# Fitting a nanobody to a putative replication termination protein

The surface this nanobody covers is part helix and part strand. The helices offer a leucine and a tyrosine among mixed charges, while the strands present isoleucines, an arginine and an exposed backbone edge. The target is a putative replication termination protein from Jenstvirus jenst.

Target sequence: MMKRNNRERNFLTKQRAFLKVYLITKIKKGRSYGLQLARELADEFIRDGFVPTSAEVYRSLDELVEQGIVSRHTQLQEGTEKKPIIIYKISDLHRADSYLQLVQQDLKRSQRLIEKALKDNFHK

Starting nanobody: QVQLQESGGGLVQAGSSLRLACAATGSIDSIIKMGWYRQAPGKQRGMVAIIYDDGDTDYADSVKGRFTISRDNAKNTVYLQMNSLKPEDTATYYCHAVVEVIISGLSLPADYWGQGTQVTVSS

All structures and outcomes here are computed rather than measured, so real binding may differ. Residues are numbered sequentially along each chain, without an antibody numbering scheme.

## p.His96Glu

The first candidate, p.His96Glu in the CDR3 loop, is predicted to bind much more tightly than the starting design and becomes the current lead. Histidine only grazes target Arg72, whereas glutamate forms a salt bridge with it. That pairing seems to outweigh losses elsewhere, including the salt bridge from binder Asp54 to target Arg59.

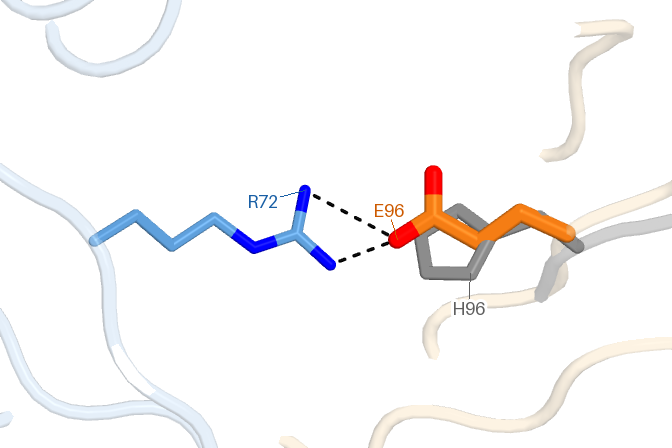
The p.His96Glu site, with the old side chain in gray, the new one in orange and target Arg72 in blue. In every panel, a dashed line is a polar contact in that particular model; the text counts only contacts that most of the models share.

## p.Glu96Trp

With p.Glu96Trp, the modelled interface deteriorates sharply, so glutamate stays. Neutral tryptophan hardly reaches target Arg72, and binder Asp111 also loses its salt bridge to that arginine, which suggests that negative charge matters here.

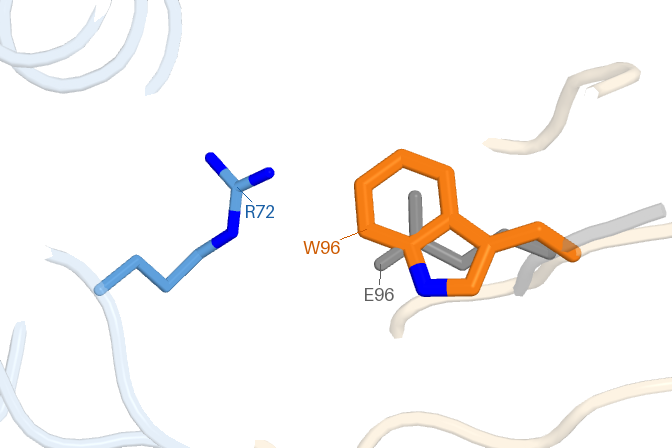
The p.Glu96Trp mutation beside target Arg72.

## p.Tyr112Gln

The CDR3 mutation p.Tyr112Gln makes binding far less likely, by the model, and is dropped. Tyrosine rests against target Pro84, but with glutamine no reliable binding position emerges. Aromatic rings pack well on proline, and a flexible amide may be a poor substitute.

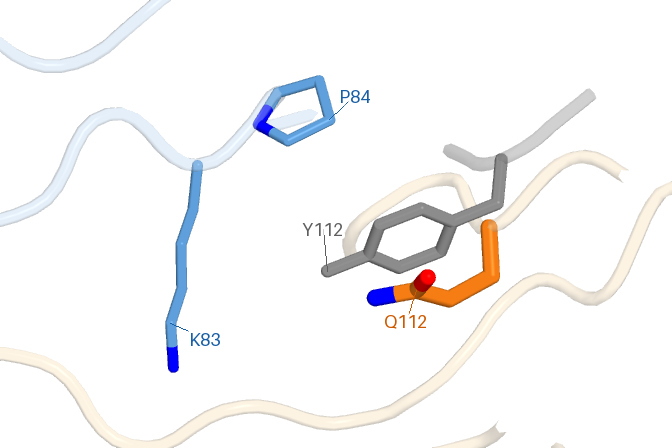
The p.Tyr112Gln site with target Lys83 and Pro84.

## p.Lys33Phe and p.Tyr52Ala

Combining p.Lys33Phe in CDR1 with p.Tyr52Ala in CDR2 underperforms badly in silico, and neither is kept. Target Asp62 loses its salt bridge with the lysine and its hydrogen bond with the tyrosine. Phenylalanine lies against target Tyr58, but alanine gives up nearly all the tyrosine's packing on target Ala55, Tyr58 and Arg59. New contacts, including a hydrogen bond from binder Tyr37 to target Asp62, apparently cannot compensate.

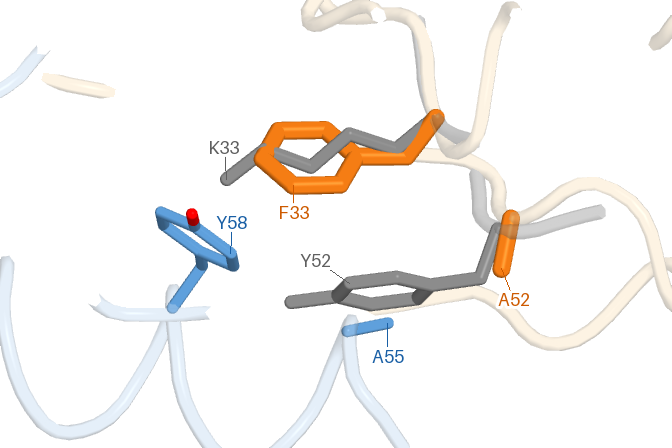
The p.Lys33Phe and p.Tyr52Ala sites near target Ala55 and Tyr58, with the old binder laid onto the new pose.

## p.Glu100Trp and p.Ile103Tyr

Together, p.Glu100Trp and p.Ile103Tyr in CDR3 are predicted to be strongly deleterious, so the current lead stands. The glutamate had touched target Leu35, and the isoleucine target Thr80. The model cannot place the new candidate with confidence, leaving no contacts to show which larger ring is responsible.

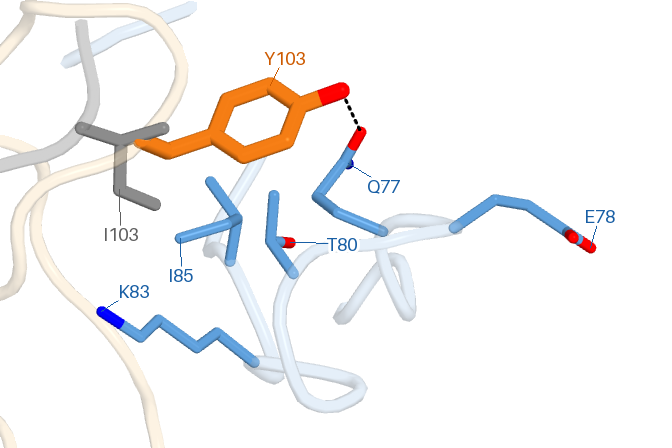
The p.Ile103Tyr site with target Gln77, Thr80 and Ile85.

## p.Leu106Ser and p.Pro109Ala

The candidate carrying p.Leu106Ser and p.Pro109Ala, both in CDR3, is predicted to bind more tightly and becomes the current lead. Binder position 106 only skims target Gln36, before and after. Alanine gives up proline's packing on target Leu35 and Ile86, but keeps the Tyr58 contact and the backbone hydrogen bond to Ile86.

Elsewhere, binder Asp54 regains its salt bridge to target Arg59, and binder Ala110 meets target Pro84 again. The loop may settle more comfortably, though neither mutation can be credited alone.

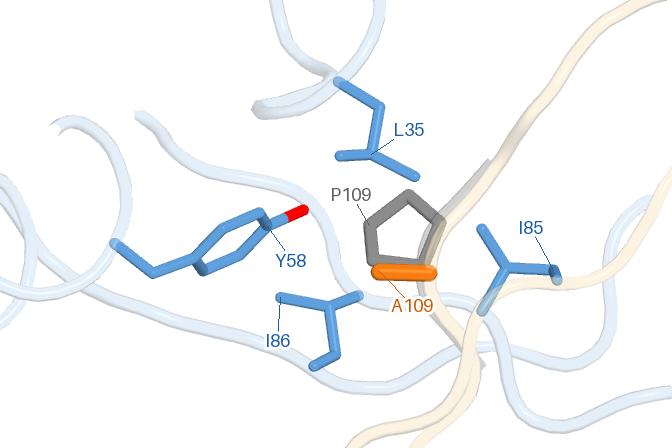
The p.Pro109Ala mutation among target Leu35, Tyr58, Ile85 and Ile86.

## p.Tyr52Arg and p.Val98Glu

With p.Tyr52Arg in CDR2 and p.Val98Glu in CDR3, the nanobody is much less likely to bind, by the model, and both are discarded. Tyrosine had covered target Tyr58 and Arg59 while hydrogen bonding to Asp62, and valine had leaned on target Ile86. No dependable pose results, perhaps because charged groups are costly to bury at these sites.

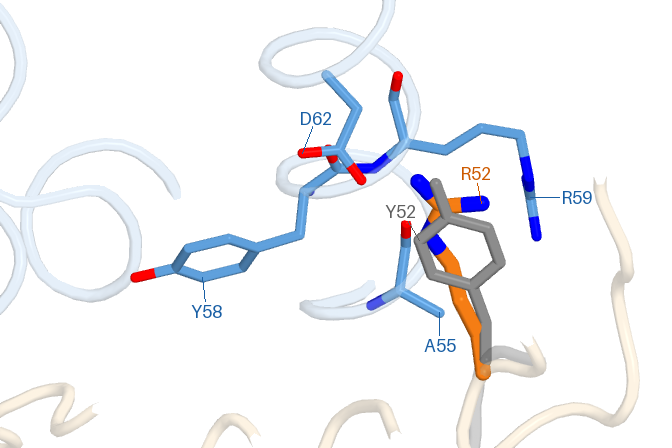
The p.Tyr52Arg variant laid onto the earlier design's pose, near target Ala55, Tyr58, Arg59 and Asp62.

## p.Ala109Val

The p.Ala109Val candidate is predicted to bind far more weakly, so alanine remains. Valine keeps the backbone bond and restores packing on target Leu35 and Ile86, yet binder Tyr52 loses contact with target Tyr58. A branched side chain may nudge the interface out of place, although the contacts do not fully explain so large a decline.

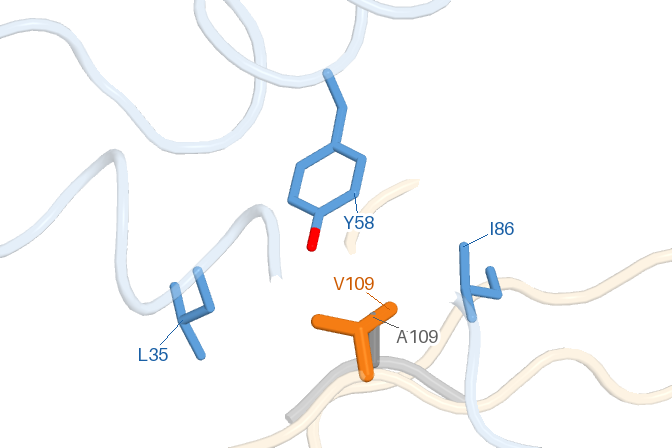
The p.Ala109Val site with target Leu35, Tyr58 and Ile86.

## p.Ile32His and p.Leu108Trp

Pairing p.Ile32His in CDR1 with p.Leu108Trp in CDR3 underperforms the current lead in silico, and the pair is set aside. Histidine preserves packing on target Leu35 and Tyr58 and adds a hydrogen bond to Ser54. Tryptophan still meets target Tyr33 and Ile85 but trades Gln36 for Thr80. Binder Ile103 slips off target Ile85, which could reflect crowding.

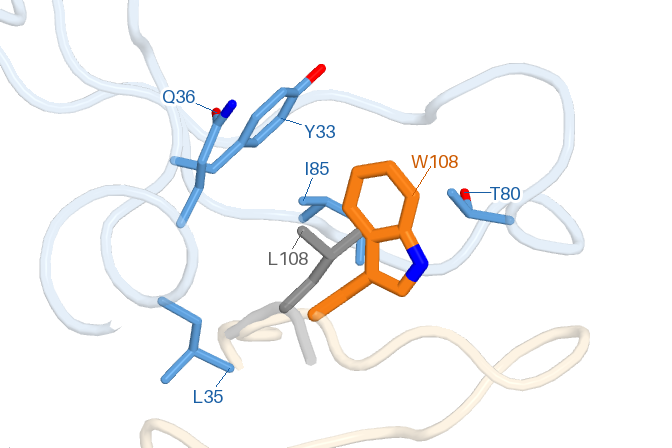
The p.Leu108Trp mutation near target Tyr33, Gln36, Thr80 and Ile85.

## p.Asp54Ser and p.Leu108Ser

Under p.Asp54Ser in CDR2 and p.Leu108Ser in CDR3, the modelled interface deteriorates markedly, and neither is retained. Binder position 54 loses its salt bridge to target Arg59 and most of its contact with Ala55. Binder position 108 keeps target Ile85 but releases Tyr33 and Gln36. A new bridge from binder Asp58 to target Arg59 seems insufficient to offset what the small serines surrender.

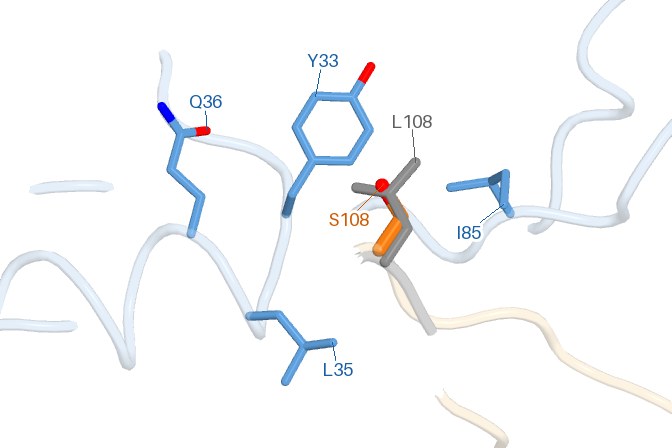
The p.Leu108Ser site with target Tyr33, Leu35, Gln36 and Ile85.

## p.Ala110Ser and p.Asp111Met

The neighboring CDR3 mutations p.Ala110Ser and p.Asp111Met are predicted to be deleterious together and are not kept. Serine exchanges packing on target Pro84 for a hydrogen bond to its backbone. Methionine lies against target Thr74 and Ile86 but forfeits aspartate's salt bridge to Arg72 and hydrogen bond to Thr74. Those polar losses may contribute, as may binder Ile103 and Tyr112 losing their packing.

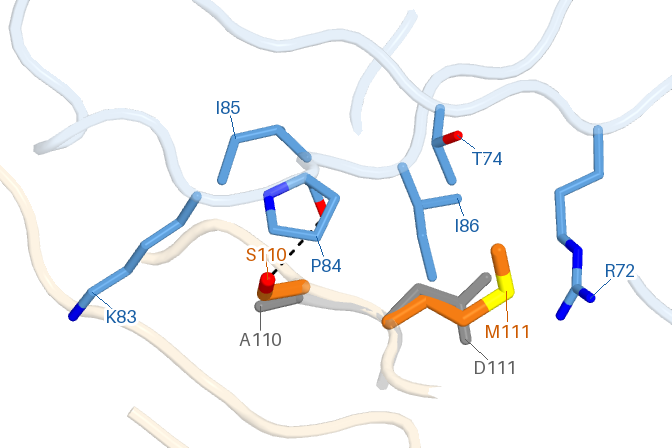
The p.Ala110Ser and p.Asp111Met sites along target Arg72, Thr74, Pro84 and Ile86.

## p.Asp111Glu

On its own, p.Asp111Glu is predicted to be roughly neutral, and the current lead keeps aspartate. Glutamate preserves the salt bridge to target Arg72, the hydrogen bond to Thr74 and the backbone bond to Pro84. Either acid appears to serve.

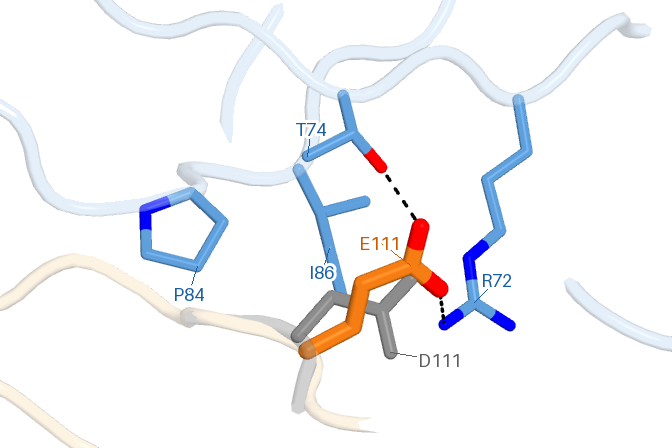
The p.Asp111Glu mutation with target Arg72, Thr74, Pro84 and Ile86.

## p.Ile32Leu and p.Asp58Leu

With p.Ile32Leu in CDR1 and p.Asp58Leu in CDR2, the modelled interface improves, and this candidate becomes the current lead. Binder Leu32 covers target Leu35 and Tyr58, as isoleucine did. Binder Asp58 had no consistent partner, whereas its replacement packs against target Asp62 and Glu63.

Binder Met47, Ile50 and Thr57 also gain contacts with that helix, although the salt bridge from binder Asp54 and the packing of binder Ala109 disappear. Removing a negative charge near an acidic patch plausibly helps, but the two mutations are not tested separately.

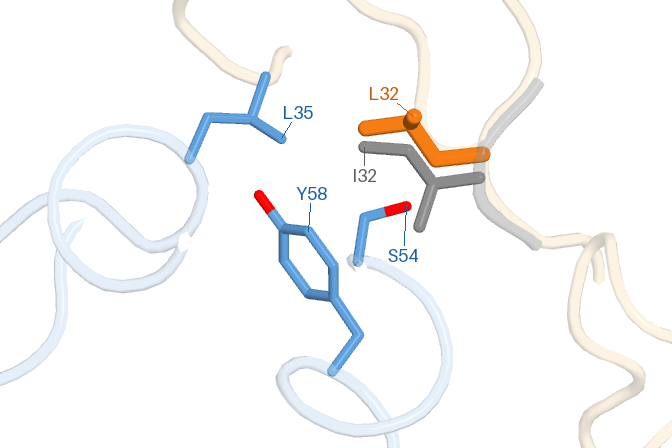
The p.Ile32Leu site beside target Leu35, Ser54 and Tyr58.

## p.Leu58Ile and p.Ala109Ser

The candidate with p.Leu58Ile and p.Ala109Ser is predicted to bind more weakly and goes no further. Isoleucine touches target Arg59 instead of Asp62 and Glu63, and binder Thr57 loses its backbone hydrogen bond to that arginine. Serine adds a hydrogen bond to target Tyr58, a reminder that an extra bond need not mean a better design.

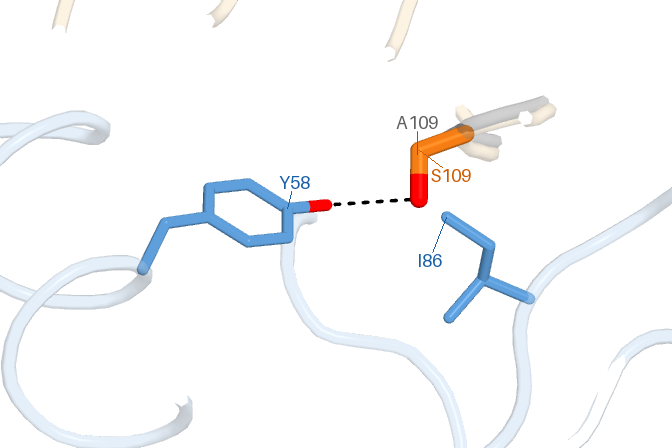
The p.Ala109Ser mutation with target Tyr58 and Ile86.

## p.Tyr52Lys and p.Leu58Tyr

In silico, the CDR2 pair p.Tyr52Lys and p.Leu58Tyr underperforms by a wide margin and is rejected. Lysine merely brushes target Ala55 and Asp62, losing the old ring's broad packing and hydrogen bond. The new tyrosine leaves target Asp62 and Glu63 and scarcely reaches Arg59. Binder Met47, Ile50 and Asp54 lose contacts too, suggesting a looser fit along the helix.

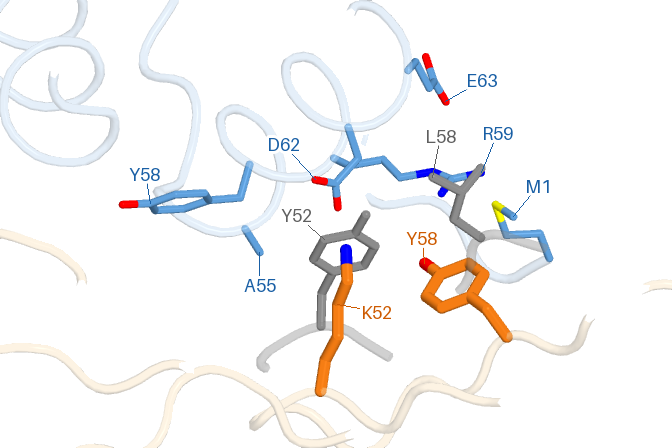
The p.Tyr52Lys and p.Leu58Tyr sites with target Ala55, Tyr58, Arg59, Asp62 and Glu63.

## p.Ile103Ser

The CDR3 mutation p.Ile103Ser leaves predicted binding about the same, so the current lead is unchanged. Packing on target Ile85 gives way to a hydrogen bond with target Gln77, apparently an even trade.

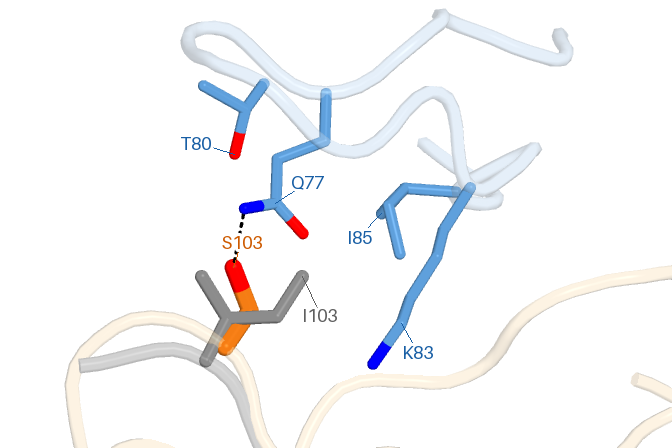
The p.Ile103Ser site near target Gln77, Thr80, Lys83 and Ile85.

## The final design

The best design overall carries p.Ile32Leu, p.Asp58Leu, p.His96Glu, p.Leu106Ser and p.Pro109Ala. It is predicted to bind much more tightly than the starting nanobody, with a confidently modelled interface.

Final sequence: QVQLQESGGGLVQAGSSLRLACAATGSIDSILKMGWYRQAPGKQRGMVAIIYDDGDTLYADSVKGRFTISRDNAKNTVYLQMNSLKPEDTATYYCEAVVEVIISGSSLAADYWGQGTQVTVSS

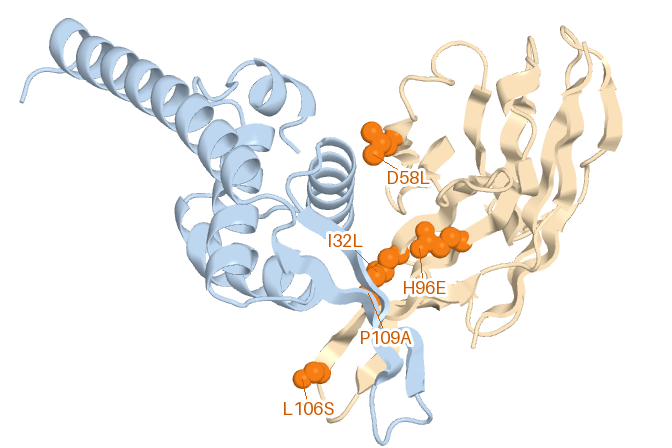
The whole final complex, with the target in pale blue, the binder in pale orange and the side chains that differ from the start as orange spheres.

## What this target wants from a binder

Along the strands, the predictions favor acids facing target Arg72: glutamate at binder position 96, and aspartate or glutamate at 111. The binder's backbone at 109 and 111 pairs with target Ile86 and Pro84. Small alanine suits binder position 109, tyrosine is preferred to glutamine at 112, and 103 accepts isoleucine or serine.

Along the helices, the favored designs keep binder Lys33 and Tyr52 bonded to target Asp62, with binder Asp56 paired to target Arg59. Every candidate that replaces Tyr52 fares far worse in silico, though each carries a second mutation. The best design uses leucines for packing at binder positions 32, 58 and 108, likewise judged only through paired mutations.

The predictions argue against removing the acids around target Arg72, placing valine at binder position 109, or giving up the binder's tyrosines at 52 and 112. Bulky aromatic substitutions also appear only in candidates that underperform in silico, even when they add contacts.